# A minibinder against a grass glutathione S-transferase C-terminal domain protein

A phenylalanine lies exposed on one helical face of the target, a glutathione S-transferase C-terminal domain-containing protein from the grass family, Poaceae. Other aromatic rings and small nonpolar residues surround it, and acidic side chains line the edges.

Target sequence: MEAKLSFSQDNPPISIISAAKVAGVSLSIDPTLAVGSAPVLCFSSGESLCGVNPILHYIAHTASFSSFCGQDTIEFGHVVEWLEYAPTFLSGSEFEVACSFIDGYLTSRTFLVGHGLTIADIAVWSNLAGIGQRWESVRKSKKYQNLVRWFNSIDAGYKEL

Starting binder, an 87-residue miniprotein: MKEFSAYSKEERKKKILELYEKLEKSPDDREKALEIIDESVPYMSSYSILRAFKSYLRAVKKIRKSKSDKEAKEIGLKYLKRLLENL

Predicted structure:
Amino acid sequence: MEAKLSFSQDNPPISIISAAKVAGVSLSIDPTLAVGSAPVLCFSSGESLCGVNPILHYIAHTASFSSFCGQDTIEFGHVVEWLEYAPTFLSGSEFEVACSFIDGYLTSRTFLVGHGLTIADIAVWSNLAGIGQRWESVRKSKKYQNLVRWFNSIDAGYKEL
Amino acid sequence: MKEFSAYSKEERKKKILELYEKLEKSPDDREKALEIIDESVPYMSSYSILRAFKSYLRAVKKIRKSKSDKEAKEIGLKYLKRLLENL
């Protein structure tokens, strides 16, 4: 029995939808919540989770591969921080400085956390994809080569699903 | 406790010291200071990505608001020294 993901039509939670696809988790989609509502994941038991980040953690915990929320408690903590980083700094006035920081951070890394794909990668990738023209301008510049490499790698892997 | 850095403490210390010396010997140039502190990002010591970013952001803002290239260089050197002290 698949859980039901409810959200407002004007702000679909792309990170949750993408993470579920990566995790092999089936969701039924209900885009009928009022404008401004946080997404809600409802289970057949009547229980629910509210908010993008709690739902991402649930999906990562139920994924068929155990490292999607990090390989240990320390990596889990790093995942938690990246999940806060993306909506806090990538959507505001600090966007380019935030991109520069991630670019430097990725100098010696394939993934944001540890040595494998986590919901941190999905969250940051989907947040950037949702920025629009500002992100396309960054992708075309030569200033952020590690960030663009990482983004293209996540994007290519997702599109093969 | 595991830090977020991909490098050992000794590797980070060595690289940050190299960047400090590189900036110290460079001409007074705001863009060079920004470039060098950006190069330090992979070697930062922190248990928190959010704290590391906020520290980096503050340094970038101070350099951008500096009144001269000499002041920008001094801010960059001070920032790198704090990184060394917090390894």

All structures and binding effects described here are computed, and none is measured.

That phenylalanine is the target's Phe101. The binder lays its third helix across it, with further contacts from its second helix and its loops. Each step makes one or two substitutions in the incumbent, the best binder so far, and compares the variant with it.

## Step 1: Phe4Asp and Tyr56Trp

Following Phe4Asp and Tyr56Trp, the binder is predicted to bind more weakly. In the loop, Asp4 keeps the backbone hydrogen bond to target Arg109 but loses the packing against Tyr105. On helix 3, Trp56 still covers target Val97 and Phe101, without the tyrosine's hydrogen bond to Ser100. Binder Ala52 and Lys54 also lose their packing on target Phe101 and Phe89, respectively. Either substitution could be responsible, and the starting design remains the incumbent.

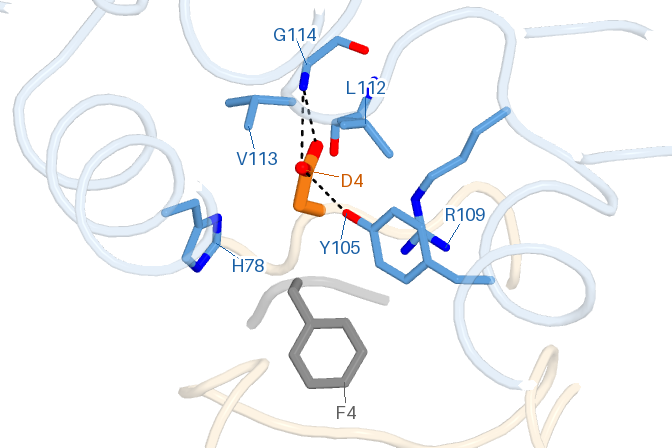
Phe4Asp near target His78, Tyr105 and Arg109, with the old side chain gray, the new one orange and target residues blue. These views use one predicted model apiece and draw its polar contacts as dashes; the description keeps to bonds found in a majority of the models.

## Step 2: Ser48Tyr

The Ser48Tyr mutant is classed, by prediction, as strongly affinity-reducing. Ser48 sits in the loop just before helix 3 and hydrogen-bonds to target Glu81. With tyrosine there, the binder has no reliable placement on the target. The long ring probably cannot put its hydroxyl where the compact serine does, and serine stays.

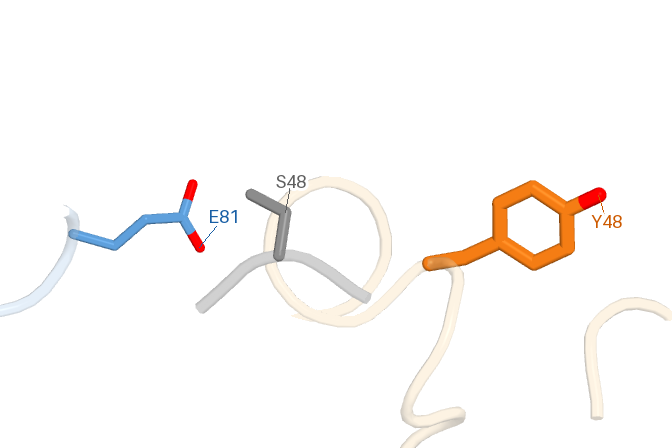
Ser48Tyr beside target Glu81, with the variant laid onto the earlier design's pose.

## Step 3: Tyr47Pro and Phe53Tyr

Predicted binding after Tyr47Pro and Phe53Tyr deteriorates sharply. Loop residue Tyr47 only grazes target His78 and Glu81, whereas Phe53, on helix 3, nestles among target Tyr85, Phe89, Val97, Ala98 and Phe101. The variant's position is uncertain. A hydroxyl may be costly to bury in this nonpolar hollow, or proline may distort the loop. Neither substitution is kept.

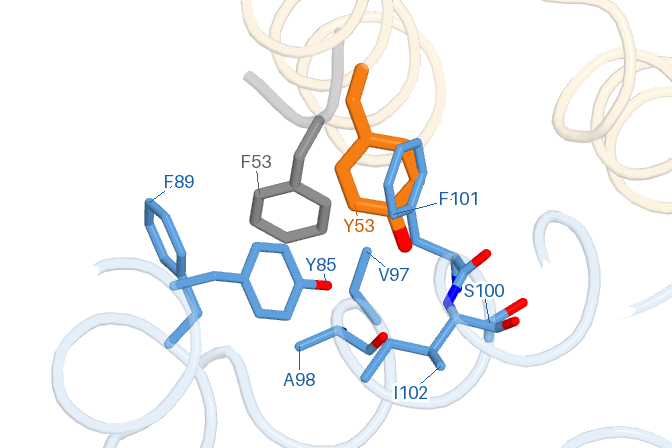
Phe53Tyr among target Tyr85, Phe89, Val97 and Phe101, superimposed on the earlier design's pose.

## Step 4: Lys2Glu and Ile49Pro

Lys2Glu with Ile49Pro is expected to weaken binding greatly. Lys2, in the N-terminal loop, touches target Ile74 and forms a salt bridge with Glu75. Ile49 begins helix 3, packing against target Trp82 and Tyr105 and hydrogen-bonding to Glu81 through its backbone. No dependable complex emerges, and the pair is dropped. Charge reversal and proline's lack of an amide hydrogen are both plausible causes.

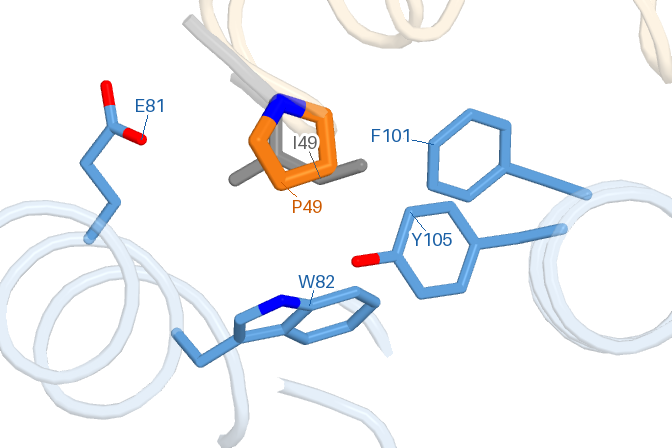
Ile49Pro near target Glu81, Trp82 and Tyr105.

## Step 5: Ala6Val and Phe53Glu

With Ala6Val and Phe53Glu, the binder is predicted to bind far more weakly. Loop residue Ala6 only brushes target Ser108 and Arg109, while Phe53 fills the nonpolar hollow. The variant cannot be placed with confidence and is set aside. Burying a carboxylate among aromatic rings seems the likelier problem, although the valine is not tested separately.

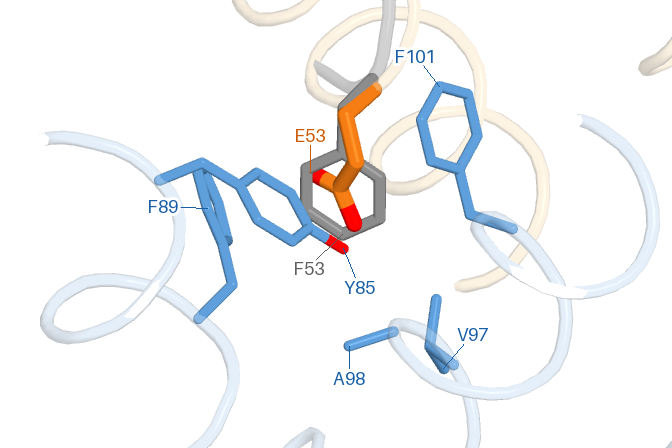
Phe53Glu among target Tyr85, Phe89, Val97 and Phe101.

## Step 6: Leu50Ser

Computation places Leu50Ser among the strongly affinity-reducing mutants. Leu50, in the first turn of helix 3, rests against target Glu81, Glu84 and Tyr85, and the serine variant finds no clear binding mode. Glutamates offer nonpolar stems as well as charged tips, and serine is probably too small and polar to cover these and the tyrosine ring. Leucine stays.

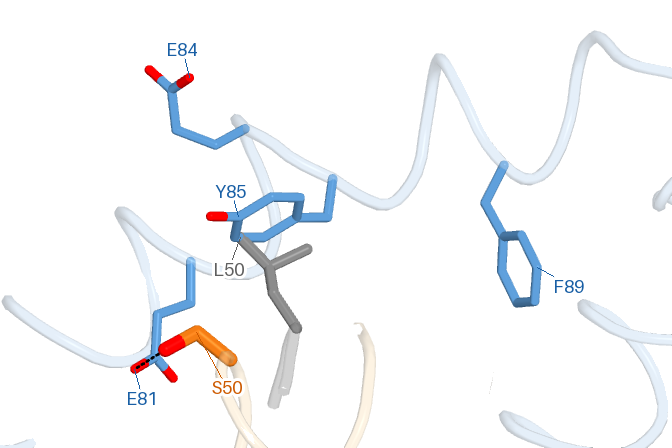
Leu50Ser beside target Glu81, Glu84 and Tyr85.

## Step 7: Phe53Leu and Tyr56Ala

Modelled binding after Phe53Leu and Tyr56Ala falls steeply. The original rings lie one turn apart on helix 3 and both contact target Val97 and Phe101, with Tyr56 adding its hydrogen bond to Ser100. Shrinking both presumably leaves much of this surface uncovered. The variant has no trustworthy pose, and the incumbent stands.

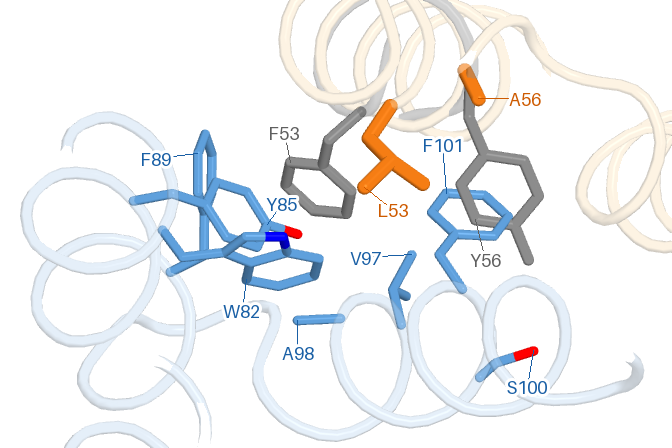
Phe53Leu and Tyr56Ala facing target Tyr85, Val97, Ser100 and Phe101.

## Step 8: Phe53Leu

Phe53Leu alone is expected to weaken binding severely. Even with binder Tyr56 intact, the placement is unreliable, so this substitution is damaging in its own right. Nonpolar character is apparently not enough: the hollow between target Tyr85, Phe89 and Phe101 seems to need the reach and flat face of a phenyl ring. Phe53 is retained.

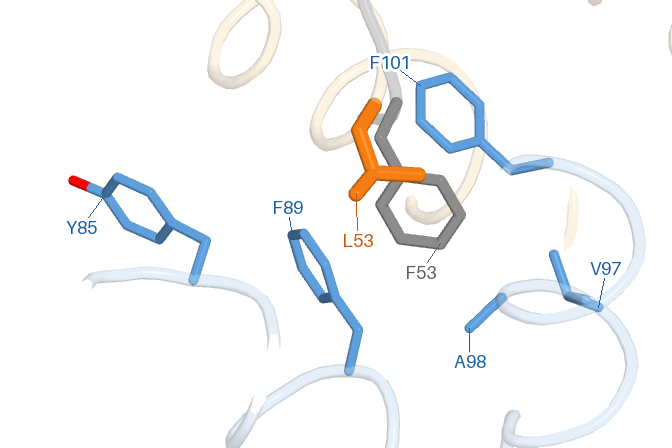
Phe53Leu among target Tyr85, Phe89, Val97 and Phe101.

## Step 9: Leu50Gln

Following Leu50Gln, the predicted hold on the target is much weaker. Glutamine is nearer to leucine in size than serine is, yet no convincing pose replaces the packing on target Glu81, Glu84 and Tyr85. Together, the two variants suggest that this position needs a nonpolar side chain despite its acidic neighbours. The incumbent is unchanged.

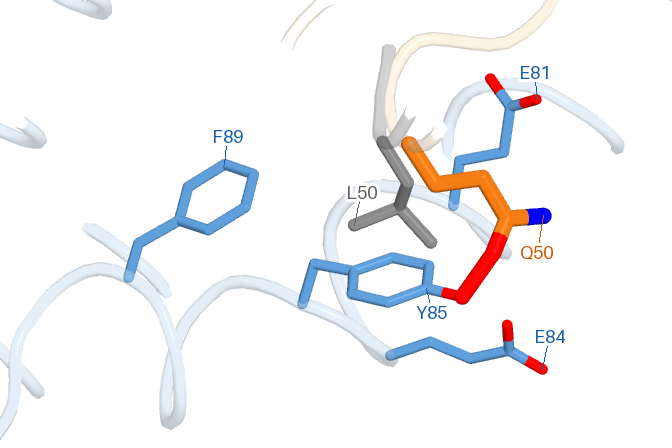
Leu50Gln beside target Glu81, Glu84 and Tyr85.

## Step 10: Phe4Glu and Phe53Pro

The double mutant Phe4Glu and Phe53Pro is predicted to be strongly affinity-reducing. It removes both the loop ring that lies against target Tyr105 and the helix ring that fills the hollow, and proline may also kink helix 3. With no well-defined complex, these effects cannot be separated. Both phenylalanines stay.

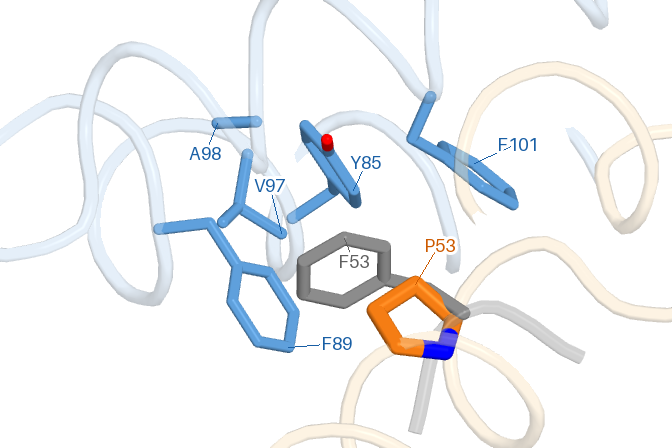
Phe53Pro facing target Tyr85, Phe89, Val97 and Phe101.

## Step 11: Tyr56Asp

Computed binding after Tyr56Asp deteriorates markedly. Tyrosine combines a ring that covers target Val97 and Phe101 with a hydroxyl suited to Ser100. Aspartate probably supplies neither the surface nor the reach, and it brings a charge to a nonpolar patch. The variant lacks a credible docking position and is discarded.

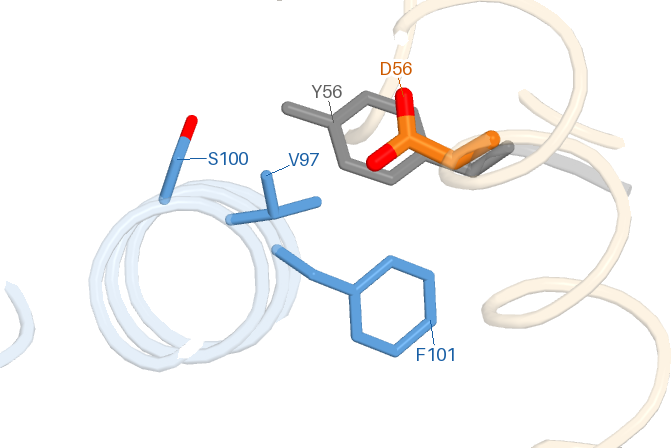
Tyr56Asp near target Val97, Ser100 and Phe101.

## Step 12: Lys2Glu and Leu50Phe

Lys2Glu with Leu50Phe is expected to weaken binding substantially. The first turns a salt-bridge partner of target Glu75 into a like charge, and the second puts a larger ring where leucine fits against target Glu81, Glu84 and Tyr85. The pose becomes uncertain and the pair is dropped. Crowding at position 50 is possible, but so is repulsion at position 2.

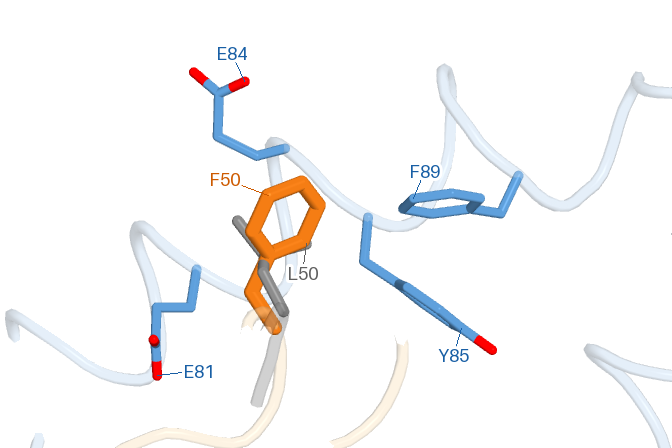
Leu50Phe beside target Glu81, Glu84 and Tyr85.

## Step 13: Arg64Pro

After Arg64Pro, the binder is predicted to bind much more weakly. Arg64, late in helix 3, only skims target Val97, and Pro64 makes no lasting contact. The larger changes lie elsewhere: binder Phe4 loses target Tyr105 and Arg109, and binder Asp38 loses Ser100. Binder Met44 gains packing on target Phe101, and binder Ser46 a backbone hydrogen bond to His78. Proline may disturb the helix and shift the whole interface. Arginine stays.

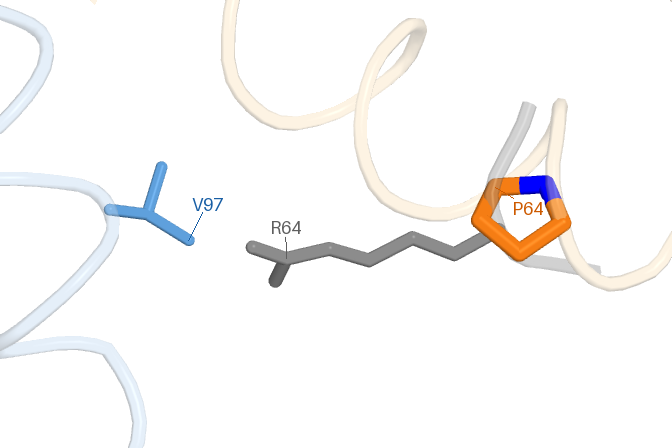
Arg64Pro near target Val97.

## Step 14: Lys54Arg and Leu57Ala

The mutant carrying Lys54Arg and Leu57Ala is classed, by prediction, as affinity-enhancing. Both sites are on helix 3. Arg54 lies against target Phe89, as the lysine does, while Ala57 gives up leucine's packing on target Glu94 and Val97, keeping only a light touch on the latter. These contacts do not explain the gain. A flat guanidinium may suit the ring, or alanine may let the helix settle closer, but neither is tested alone. This variant becomes the incumbent.

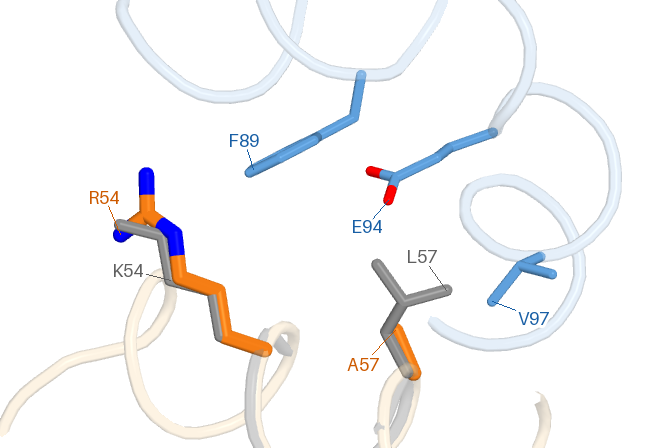
Leu57Ala and Lys54Arg beside target Phe89, Glu94 and Val97.

## Step 15: Ile49Glu and Arg64Tyr

Predicted binding after Ile49Glu and Arg64Tyr drops far below the incumbent's. There, Ile49 packs against target His78, Glu81 and Trp82 and keeps its backbone hydrogen bond to Glu81, while Arg64 just reaches Val97. The variant has no secure pose and is not kept. A new negative charge beside target Glu81 is a likely liability, though the tyrosine may contribute.

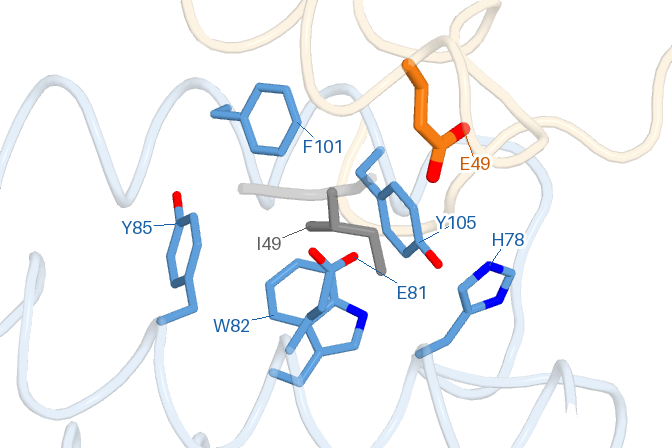
Ile49Glu near target His78, Glu81 and Trp82, overlaid on the earlier design's pose.

## Step 16: Asp38Ser and Phe53Asp

Asp38Ser with Phe53Asp is expected to weaken binding greatly. On helix 2, Ser38 only grazes target Ser100, like the incumbent's aspartate. Asp53 hydrogen-bonds to target Tyr85 and still touches Tyr85 and Phe101, but loses Phe89, Val97 and Ala98. Binder Ile49 gains contact with target Phe101. The new contacts probably cannot repay a half-empty hollow and a buried charge, although the serine's share is unknown. The incumbent stands.

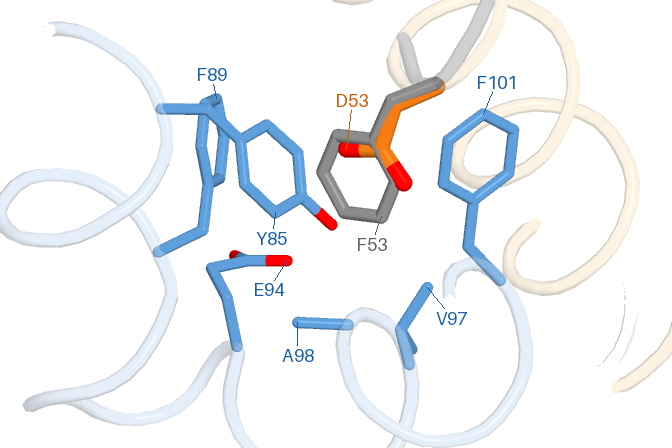
Phe53Asp among target Tyr85, Phe89, Val97 and Phe101.

## Step 17: Tyr47Lys and Ala57Leu

Following Tyr47Lys and Ala57Leu, modelled binding is far weaker. Both original residues make only marginal contact, Tyr47 with target His78 and Glu81 and Ala57 with Val97, so lost contacts hardly explain why the pose becomes unreliable. Leucine at 57 is compatible with a pose in the starting design, which casts some suspicion on the loop substitution without isolating it. Neither is adopted.

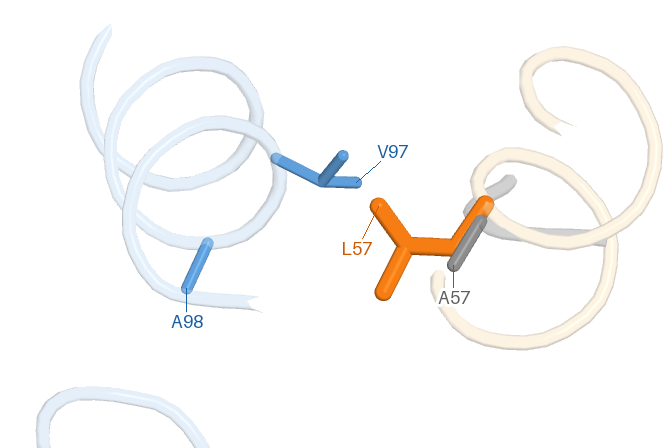
Ala57Leu near target Val97 and Ala98, with the variant placed on the earlier design's pose.

## Step 18: Asp38Lys

The Asp38Lys mutant is predicted to be affinity-enhancing. Where aspartate only brushes target Ser100, lysine extends from helix 2 along Ser100 and Gly104, forms a salt bridge with Asp103 and hydrogen-bonds to the backbone of Lys143. Its length and positive charge appear to suit this acidic edge. Binder Val41 gains packing on target Tyr105, Phe53 on Glu94, and Leu50 a backbone hydrogen bond to Glu81, while binder Pro42 loses target Thr107. The substitution is carried forward.

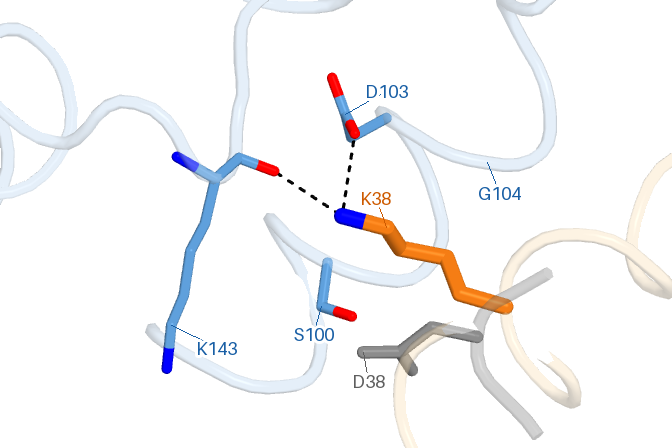
Asp38Lys beside target Ser100, Asp103, Gly104 and Lys143.

## The final design

The best design carries Asp38Lys, Lys54Arg and Leu57Ala. It is predicted to bind far better than the starting design, and its interface is modelled with confidence.

Final sequence: MKEFSAYSKEERKKKILELYEKLEKSPDDREKALEIIKESVPYMSSYSILRAFRSYARAVKKIRKSKSDKEAKEIGLKYLKRLLENL

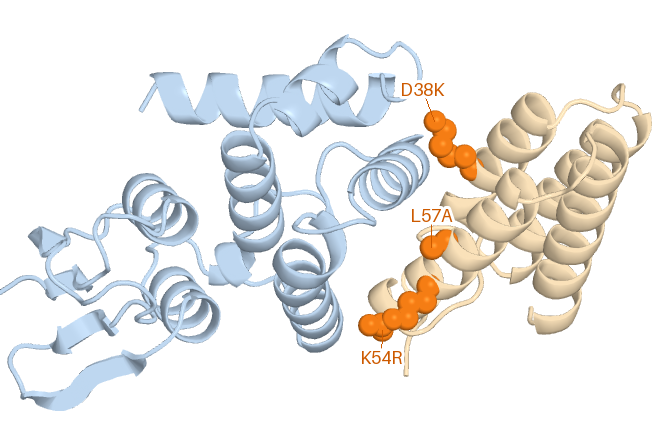
The whole final complex, with the target pale blue, the binder pale orange and the side chains that differ from the start as orange spheres.

## What this target wants from a binder

The predictions favor an aromatic centre on binder helix 3. Phe53 fills the hollow formed by target Tyr85, Phe89, Val97, Ala98 and Phe101, where even leucine falls far short. Tyr56 covers target Val97 and Phe101 while hydrogen-bonding to Ser100.

At the start of that helix, they favor a small hydrogen-bonding Ser48 and aliphatic Ile49 and Leu50, which together clasp target Glu81 and pack against Trp82 and Tyr85. Binder Phe4 and Val41 add nonpolar cover for target Tyr105.

At the rim, long positive side chains fit the models. The clearest case is binder Lys38 opposite target Asp103, and in the final complex binder Arg64 also pairs with target Glu96. Arg54 with a small Ala57 is favored as a pair.

The predictions argue against a smaller or charged residue at binder position 53, aspartate at 56, polar residues at 50, a bulky ring at 48 and proline within helix 3. Tyr47 is best left alone, since both variants that replace it fare poorly, though each carries a second substitution.